The target was a Companilactobacillus protein, the transcriptional regulator TetR C-terminal Firmicutes type domain-containing protein.

Target sequence: MESNVFEQMQDIFAKKFLVSLQQSKYQKLSDSYQELNANLFAASAMQVLKWWLETSPNSTSNEIAHIITTCIKSGTYNILRNID

Starting minibinder: MLSKKERIERIKRLKELAKDQLKEFYEELKEEAEEEGRDEDYIELIEILDEKSQEMIDFMADRAEELIEND

A model of the two together, with the target as the first chain:
Amino acid sequence: MESNVFEQMQDIFAKKFLVSLQQSKYQKLSDSYQELNANLFAASAMQVLKWWLETSPNSTSNEIAHIITTCIKSGTYNILRNID
Amino acid sequence: MLSKKERIERIKRLKELAKDQLKEFYEELKEEAEEEGRDEDYIELIEILDEKSQEMIDFMADRAEELIEND
Repeated sequence: MESNVFEQMQDIFAKKFLVSLQQSKYQKLSDSYQELNANLFAASAMQVLKWWLETSPNSTSNEIAHIITTCIKSGTYNILRNID
Repeated sequence: MLSKKERIERIKRLKELAKDQLKEFYEELKEEAEEEGRDEDYIELIEILDEKSQEMIDFMADRAEELIEND
């Protein structure tokens, strides 16, 4: 599990998320803000996965799933809150 | 010490659990949006976030399995 591989996964993840935001017709966020949110979302999820694989074999899949989905939910709320 | 097979099974379980949790979350969000009288474009945005979040979980899990398998 090399750090460069996780960075590549993060970059791909962020780009896919950004494309999804740009496809929305109900869009009031600036391009810069959308890009920031996509990158923060991707970075958070990938860092949790990296941490689990490298340092915490005792955490259960359910515990890690909850952490990752919480990051995704937080990003979703942030997007929805900012499209007023 | 977890074997390669055990680590892969943990990732598969993580994938399943995360997708189920997100499906429930986005269904609840859509219901709330409908109750609040949000327009169709807002509902469509929630559906896009649901779909792409599902795709992101799949991508993340599939790549992690490959990394473990090739380790």

All structures and outcomes here were predicted in silico, with binding judged by a model's interface score rather than measured.

The first mutant was I48L/M56L, both in the binder's second helix, where Ile48 lay against target Ser20 and Met56 against target Phe13. Predicted affinity was higher, and this became the current lead. Leu48 added target Leu21, while Leu56 kept Phe13 and reached Ala42, Ala45 and Ile72. Leucine's shape may have fitted this nonpolar surface better, though neither replacement was tested alone.

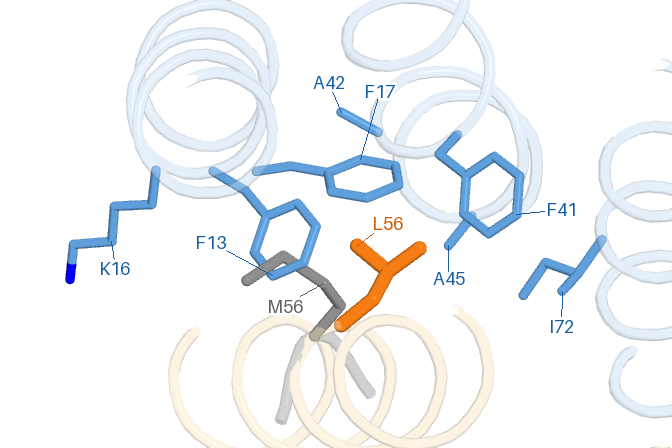
M56L among target Phe13, Ala42, Ala45 and Ile72, with the old side chain gray, the new one orange and target residues blue. The close-ups each come from a single predicted structure, whose polar contacts are dashed; the text counts only contacts that most of the models share.

R10N/L14F changed the first helix. Arg10 touched target Trp52 and hydrogen-bonded to the backbone of Pro57 and Ser59, while Leu14 sat among target Trp52, Ile64, Ala65 and Ile68. The mutant ranked about level with the current lead and was not kept. Phe14 met the same partners, and Asn10 retained Trp52 and a backbone hydrogen bond to target Ser61, suggesting that arginine's extra bonds were dispensable.

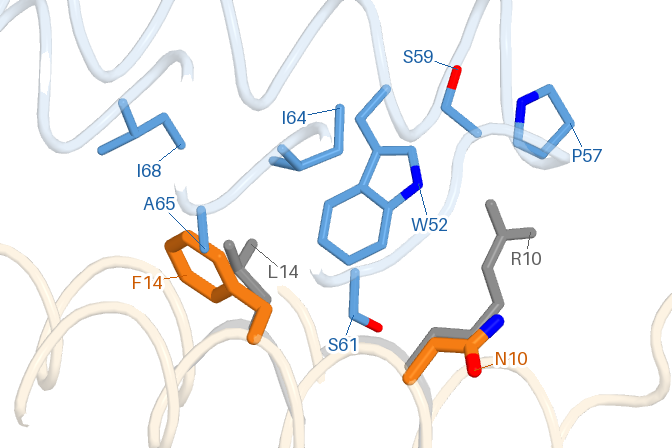
L14F and R10N near target Trp52, Pro57, Ser61 and Ile64.

In L22V/D41Y/L45R/L48F, the outgoing Leu22 contacted target Thr69 and Ile72, Asp41 target Tyr26, Leu45 target Tyr26 and Leu80, and Leu48 target Ser20 and Leu21. This mutant was far inferior by the score. Val22 kept its partners, Tyr41 only grazed the target, and Phe48 shifted to Ser24. Arg45 hydrogen-bonded to the backbone of target Tyr26 and met Ile83 but left Leu80. A charge on that greasy patch was one plausible cost among the four replacements.

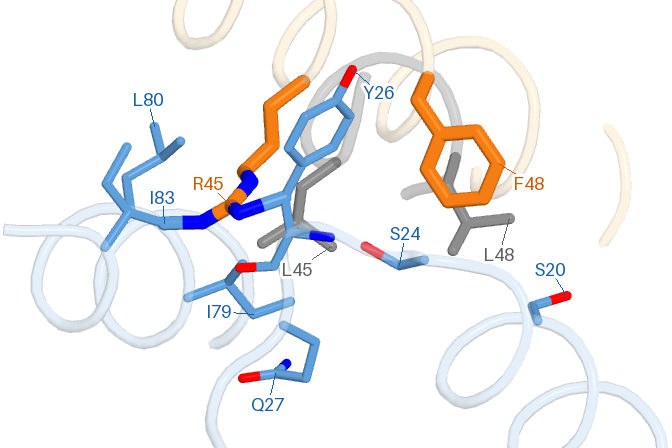
L45R and L48F beside target Ser20, Ser24, Tyr26 and Leu80.

R13W/R38Y replaced Arg13, which rested on target Ser61, and the loop residue Arg38, which formed a salt bridge with target Asp84. Predicted affinity was essentially unchanged, so the current lead stayed. Trp13 still touched Ser61, whereas Tyr38 found no lasting partner. The salt bridge apparently contributed little, as is common for charge pairs exposed to water.

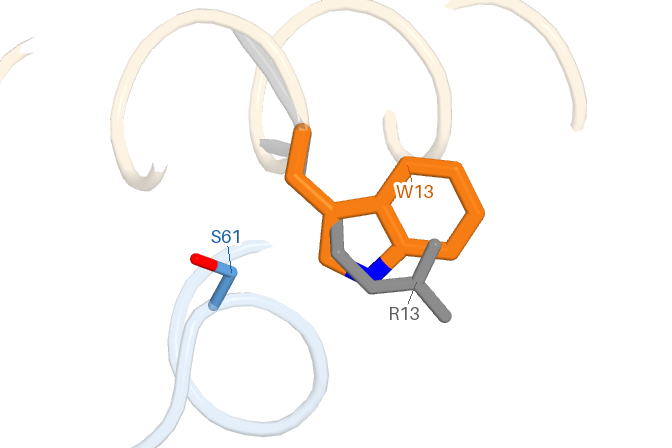
R13W next to target Ser61.

L22M/L45V altered the binder leucines lying on target Thr69 and Ile72 and on target Tyr26 and Leu80, respectively. It was predicted to bind more weakly than the current lead. Met22 added target Lys73, and Val45 exchanged Leu80 for Ile83. Valine is shorter and less comfortable in a helix, and methionine is more flexible, so either could have loosened the fit.

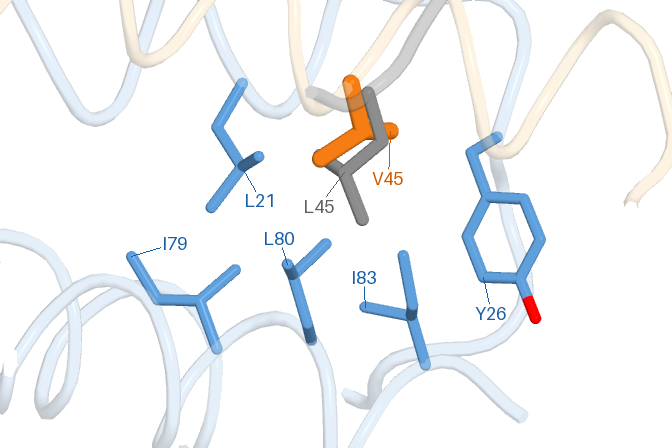
L45V facing target Tyr26, Leu80 and Ile83.

Next came R10I/A18L. Arg10 had hydrogen-bonded to target Pro57, Ser59 and Ser61, while Ala18 scarcely reached target Ala65 and Thr69. The pair ranked lower. Ile10 kept only target Trp52, and although Leu18 met target Ala65 and Ile68, binder Leu14 lost Trp52 and Ile68. The larger residue may have crowded its neighbour a turn away, or the missing backbone bond to Ser61, which Asn10 had preserved, may have mattered.

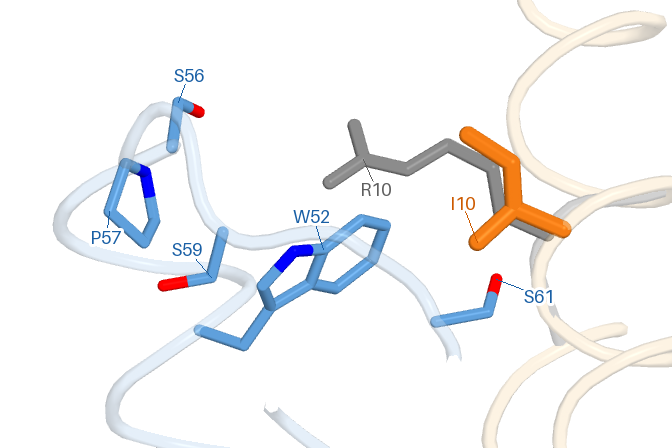
R10I near target Trp52, Pro57, Ser59 and Ser61.

L49I/M60R involved two residues of the second helix: Leu49, against target Phe17 and Ile79, and Met60, against target Ala45, Met46, Leu49 and Ile68. Predicted affinity was much lower. Ile49 left Phe17 and picked up target Thr76 and Leu80, while Arg60 lost Ala45 and Ile68. Burying a charge among nonpolar side chains was probably expensive, though the shift at binder position 49 could also have hurt.

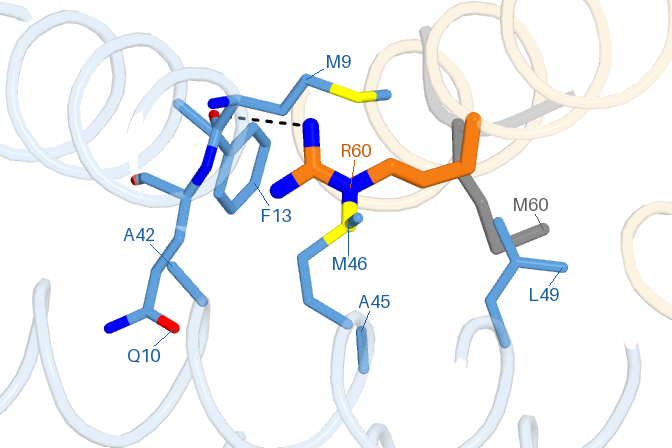
M60R among target Met9, Ala45, Met46 and Leu49.

With L14N/L49A, the residues replaced were binder Leu14, on target Trp52, Ile64, Ala65 and Ile68, and binder Leu49, on target Phe17 and Ile79. The mutant ranked far lower than the current lead. It could not be placed reliably on the target, so no new contacts could be read. Removing hydrophobic anchors from both helices at once was a likely cause.

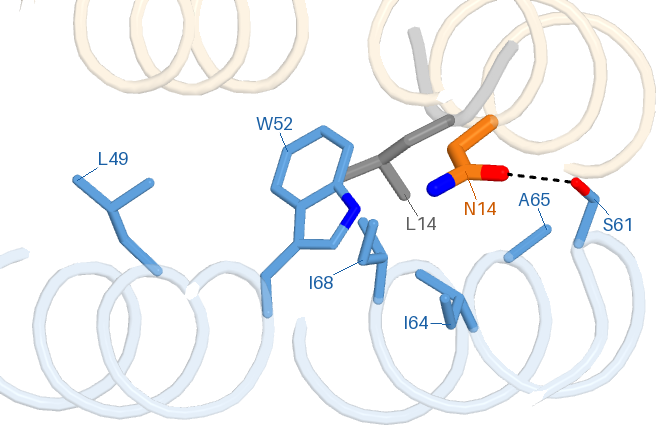
L14N with target Trp52, Ile64, Ala65 and Ile68.

L22F/E55K exchanged Leu22, which touched target Thr69 and Ile72, and Glu55, which leaned on target Phe13. The result was inferior by the score. Phe22 gained no partners for its extra bulk, and Lys55 made no stable contact. The ring may have fitted poorly, or the reversed charge may have been unwelcome near target Lys16.

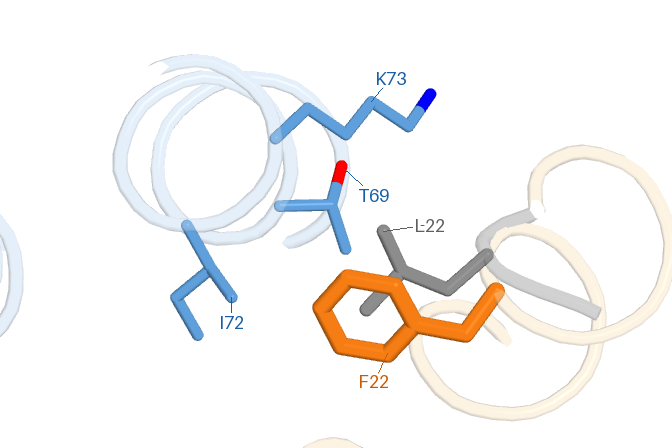
L22F beside target Thr69, Ile72 and Lys73.

Before the L49A/K52Q replacements, binder Leu49 contacted target Phe17 and Ile79, and Lys52 lay along target Phe17 and Ser20, hydrogen-bonding to the serine. This mutant was predicted to bind much more weakly. Ala49 no longer held on to the target, and Gln52 merely touched Ser20. Neither covered Phe17 any more, which suggested that this stretch needed substantial nonpolar side chains.

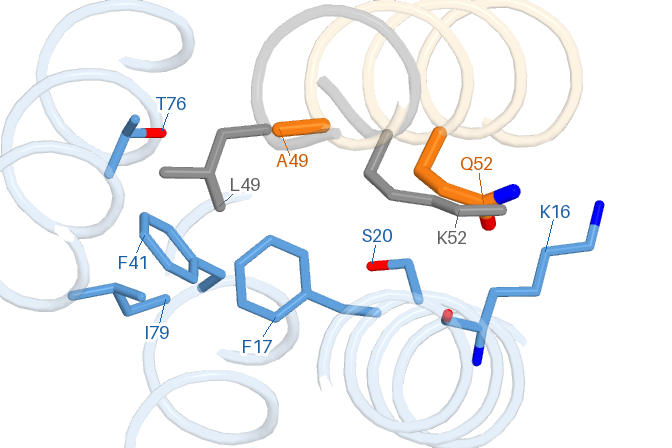
K52Q and L49A near target Phe17, Ser20 and Ile79.

A18Y/L67I paired Ala18, just brushing target Ala65 and Thr69, with Leu67, which sat on target Met1, Val5 and Phe6. The ranking hardly moved, and the current lead was retained. Tyr18 reached target Ile68, Thr69 and Ile72, and Ile67 traded Met1 for Met9. Binder Met60 lost Ile68, so the tyrosine may have redistributed packing more than it added any.

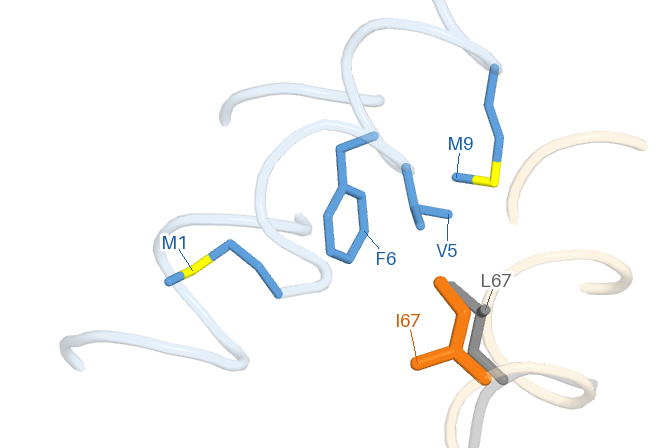
L67I against target Met1, Val5, Phe6 and Met9.

L14I/Y26T changed Leu14, in the patch between target Trp52 and Ile68, and binder Tyr26, which touched and hydrogen-bonded to target Thr76. Predicted affinity was lower. Ile14 gained target Ser61 but lost Ile68, Thr26 had no steady partner, and binder Arg10 lost several interactions. Both new residues branch close to the backbone, and either may have lacked the necessary reach.

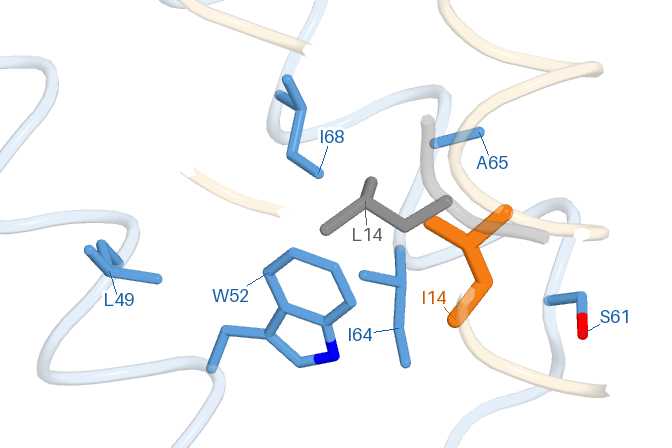
L14I among target Trp52, Ser61, Ile64 and Ile68.

For R13I/L22R/F25A/E55K, the original contacts were Arg13 with target Ser61, Leu22 with target Thr69 and Ile72, Phe25 with target Lys73, Thr76 and Tyr77, and Glu55 with target Phe13. The combination ranked much lower. Ile13 stayed on Ser61, but Arg22, Ala25 and Lys55 made only glancing contact. Lost hydrophobic packing at binder positions 22 and 25 was a reasonable explanation, although the effects could not be separated.

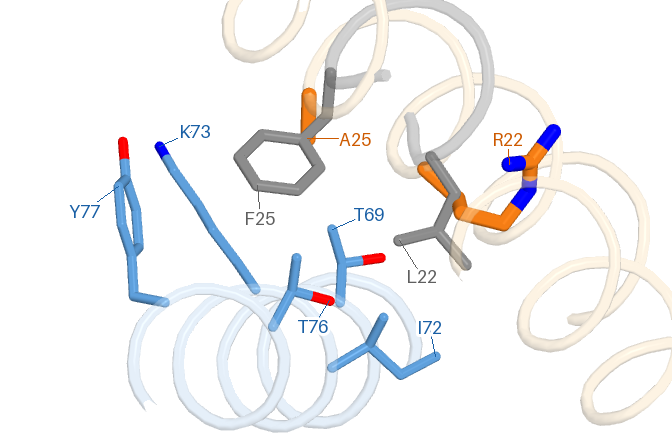
F25A and L22R facing target Thr69, Ile72, Lys73, Thr76 and Tyr77.

L56Y/A64R replaced Leu56, nestled among target Phe13, Ala42, Ala45 and Ile72, and Ala64, which skimmed target Leu49 and Leu53. By the score it was far inferior. Tyr56 kept only Phe13 and Ala45. Arg64 met target Trp52 and Leu53 and bonded to the Trp52 backbone, but binder Arg10 and Arg13 lost contacts with Ser61. The larger side chains may have wedged the binder out of position.

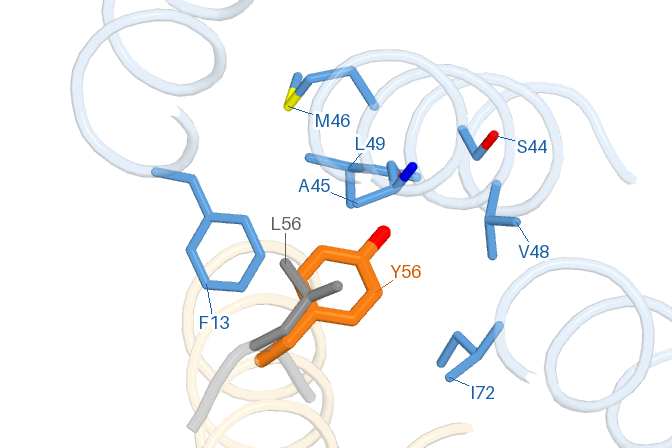
L56Y near target Phe13, Ala45 and Ile72.

In M60R/L67Y, Met60 had been surrounded by target Ala45, Met46, Leu49 and Ile68, and Leu67 by target Met1, Val5 and Phe6. Much weaker binding was predicted. Arg60 picked up target Met9 but again lost Ala45 and Ile68, and Tyr67 made no persistent contact. Two large drops sharing M60R strengthened the case against a charge there, though each included another replacement.

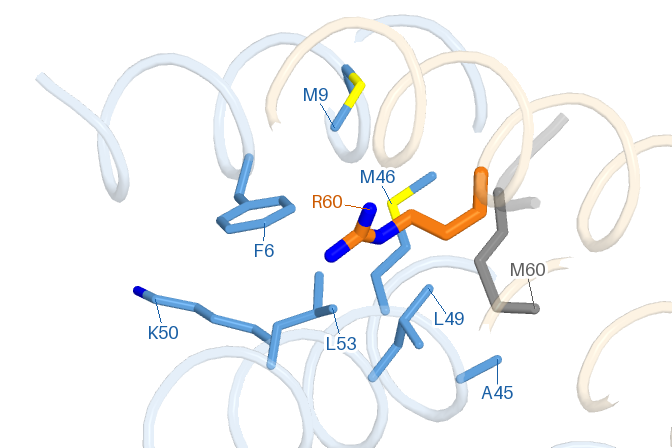
M60R with target Phe6, Met9, Met46 and Leu49.

R13H/Y26F concerned Arg13, on target Ser61, and binder Tyr26, with its packing and hydrogen bond to target Thr76. The mutant was comparable by the score and was not carried forward. His13 and Phe26 kept those partners, minus the hydrogen bond. The ring at binder position 26 therefore seemed more useful than its hydroxyl.

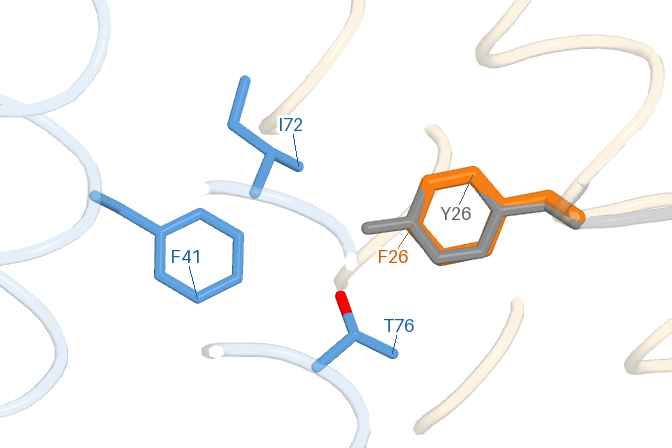
Y26F beside target Phe41, Ile72 and Thr76.

L14F/L45F swapped Leu14, on target Trp52, Ile64, Ala65 and Ile68, and Leu45, on target Tyr26 and Leu80. It was predicted to bind more tightly and became the current lead. Phe14 added target Ser61, while Phe45 spread across target Leu21, Ser24, Tyr26, Ile79, Leu80 and Ile83. The ring plausibly filled a broad, mostly nonpolar patch that leucine had only partly covered. That agreed with the earlier tie for R10N/L14F, but L45F was never tested alone.

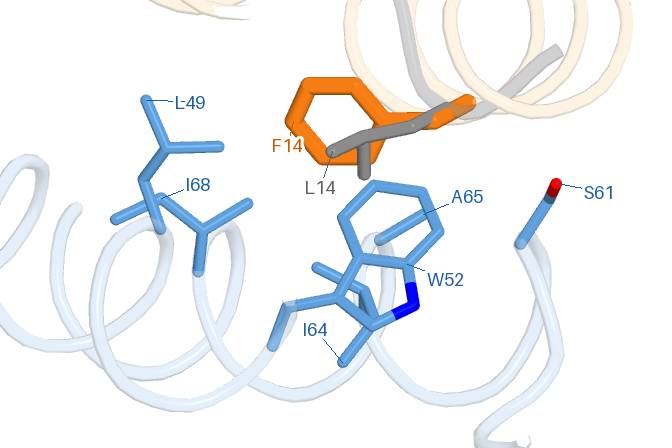
L14F among target Trp52, Ser61, Ile64, Ala65 and Ile68.

R10N/D41E/K52L/R63M was built on that design. Arg10 hydrogen-bonded to target Pro57, Asn58, Ser59 and Ser61, Asp41 touched target Tyr26, Lys52 lay on target Phe17 and Ser20, and Arg63 met target Met9. The mutant ranked higher and took over as the current lead. Asn10 kept just the backbone bond to Ser61, Glu41 stayed on Tyr26, and Leu52 preserved lysine's packing without its hydrogen bond. Met63 contacted target Val5, Phe6, Met9, Met46 and Leu49, and binder Glu55 gained a salt bridge to target Lys16. Exchanging charges for nonpolar side chains beside hydrophobic surface probably helped, though no single replacement could be credited.

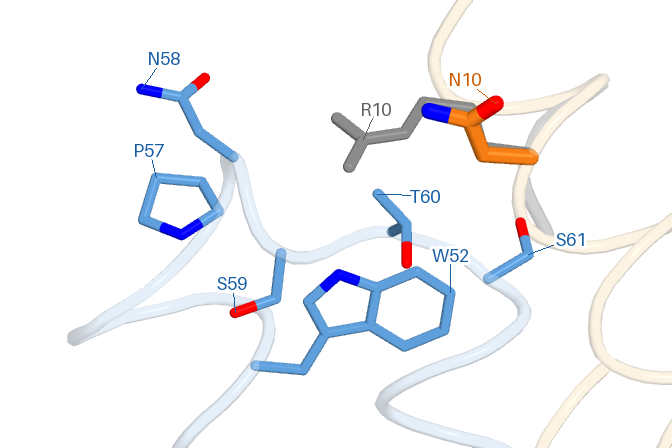
R10N near target Pro57, Asn58, Ser59 and Ser61.

That mutant was the best overall. It carried R10N/L14F/D41E/L45F/I48L/K52L/M56L/R63M and ranked far higher than the starting design, with a confidently predicted interface.

Final sequence: MLSKKERIENIKRFKELAKDQLKEFYEELKEEAEEEGRDEEYIEFIELLDELSQELIDFMADMAEELIEND

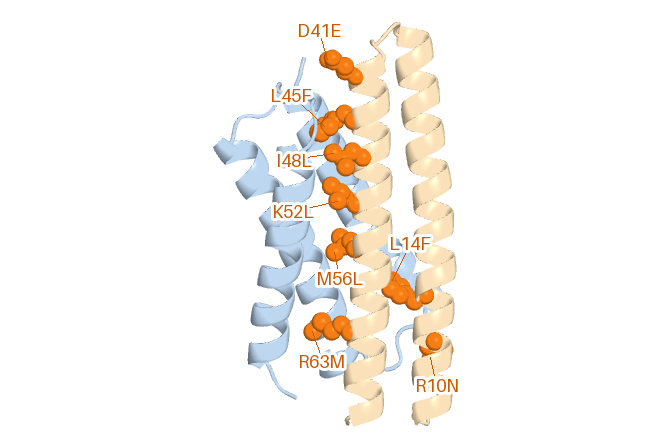
The whole final complex, with the target pale blue, the binder pale orange and the side chains that differ from the start as orange spheres.

Taken together, the predictions favored a long hydrophobic face shared by both binder helices. On the first, that meant phenylalanine or leucine at 14 against target Trp52 and Ile68, leucine at 22 against target Ile72, and aromatic rings at 25 and 26 around target Thr76. On the second, it meant phenylalanine at 45 for the patch around target Leu80, leucines at 48, 49 and 52 near target Phe17, Ser20 and Ile79, leucine at 56 against target Phe13, and methionines at 60 and 63 for the surface around target Ala45 and Met46. Glutamate at 55 complemented target Lys16.

Binder position 13 was tolerant, and the side-chain hydrogen bonds or salt bridges at 10, 26, 38 and 52 appeared expendable. Since replacements always came in groups, the warnings were inferences too: the predictions disfavored designs with arginine at binder positions 22, 45, 60 or 64, asparagine or isoleucine at 14, small residues at 25, 26, 45 or 49, or tyrosine at 56.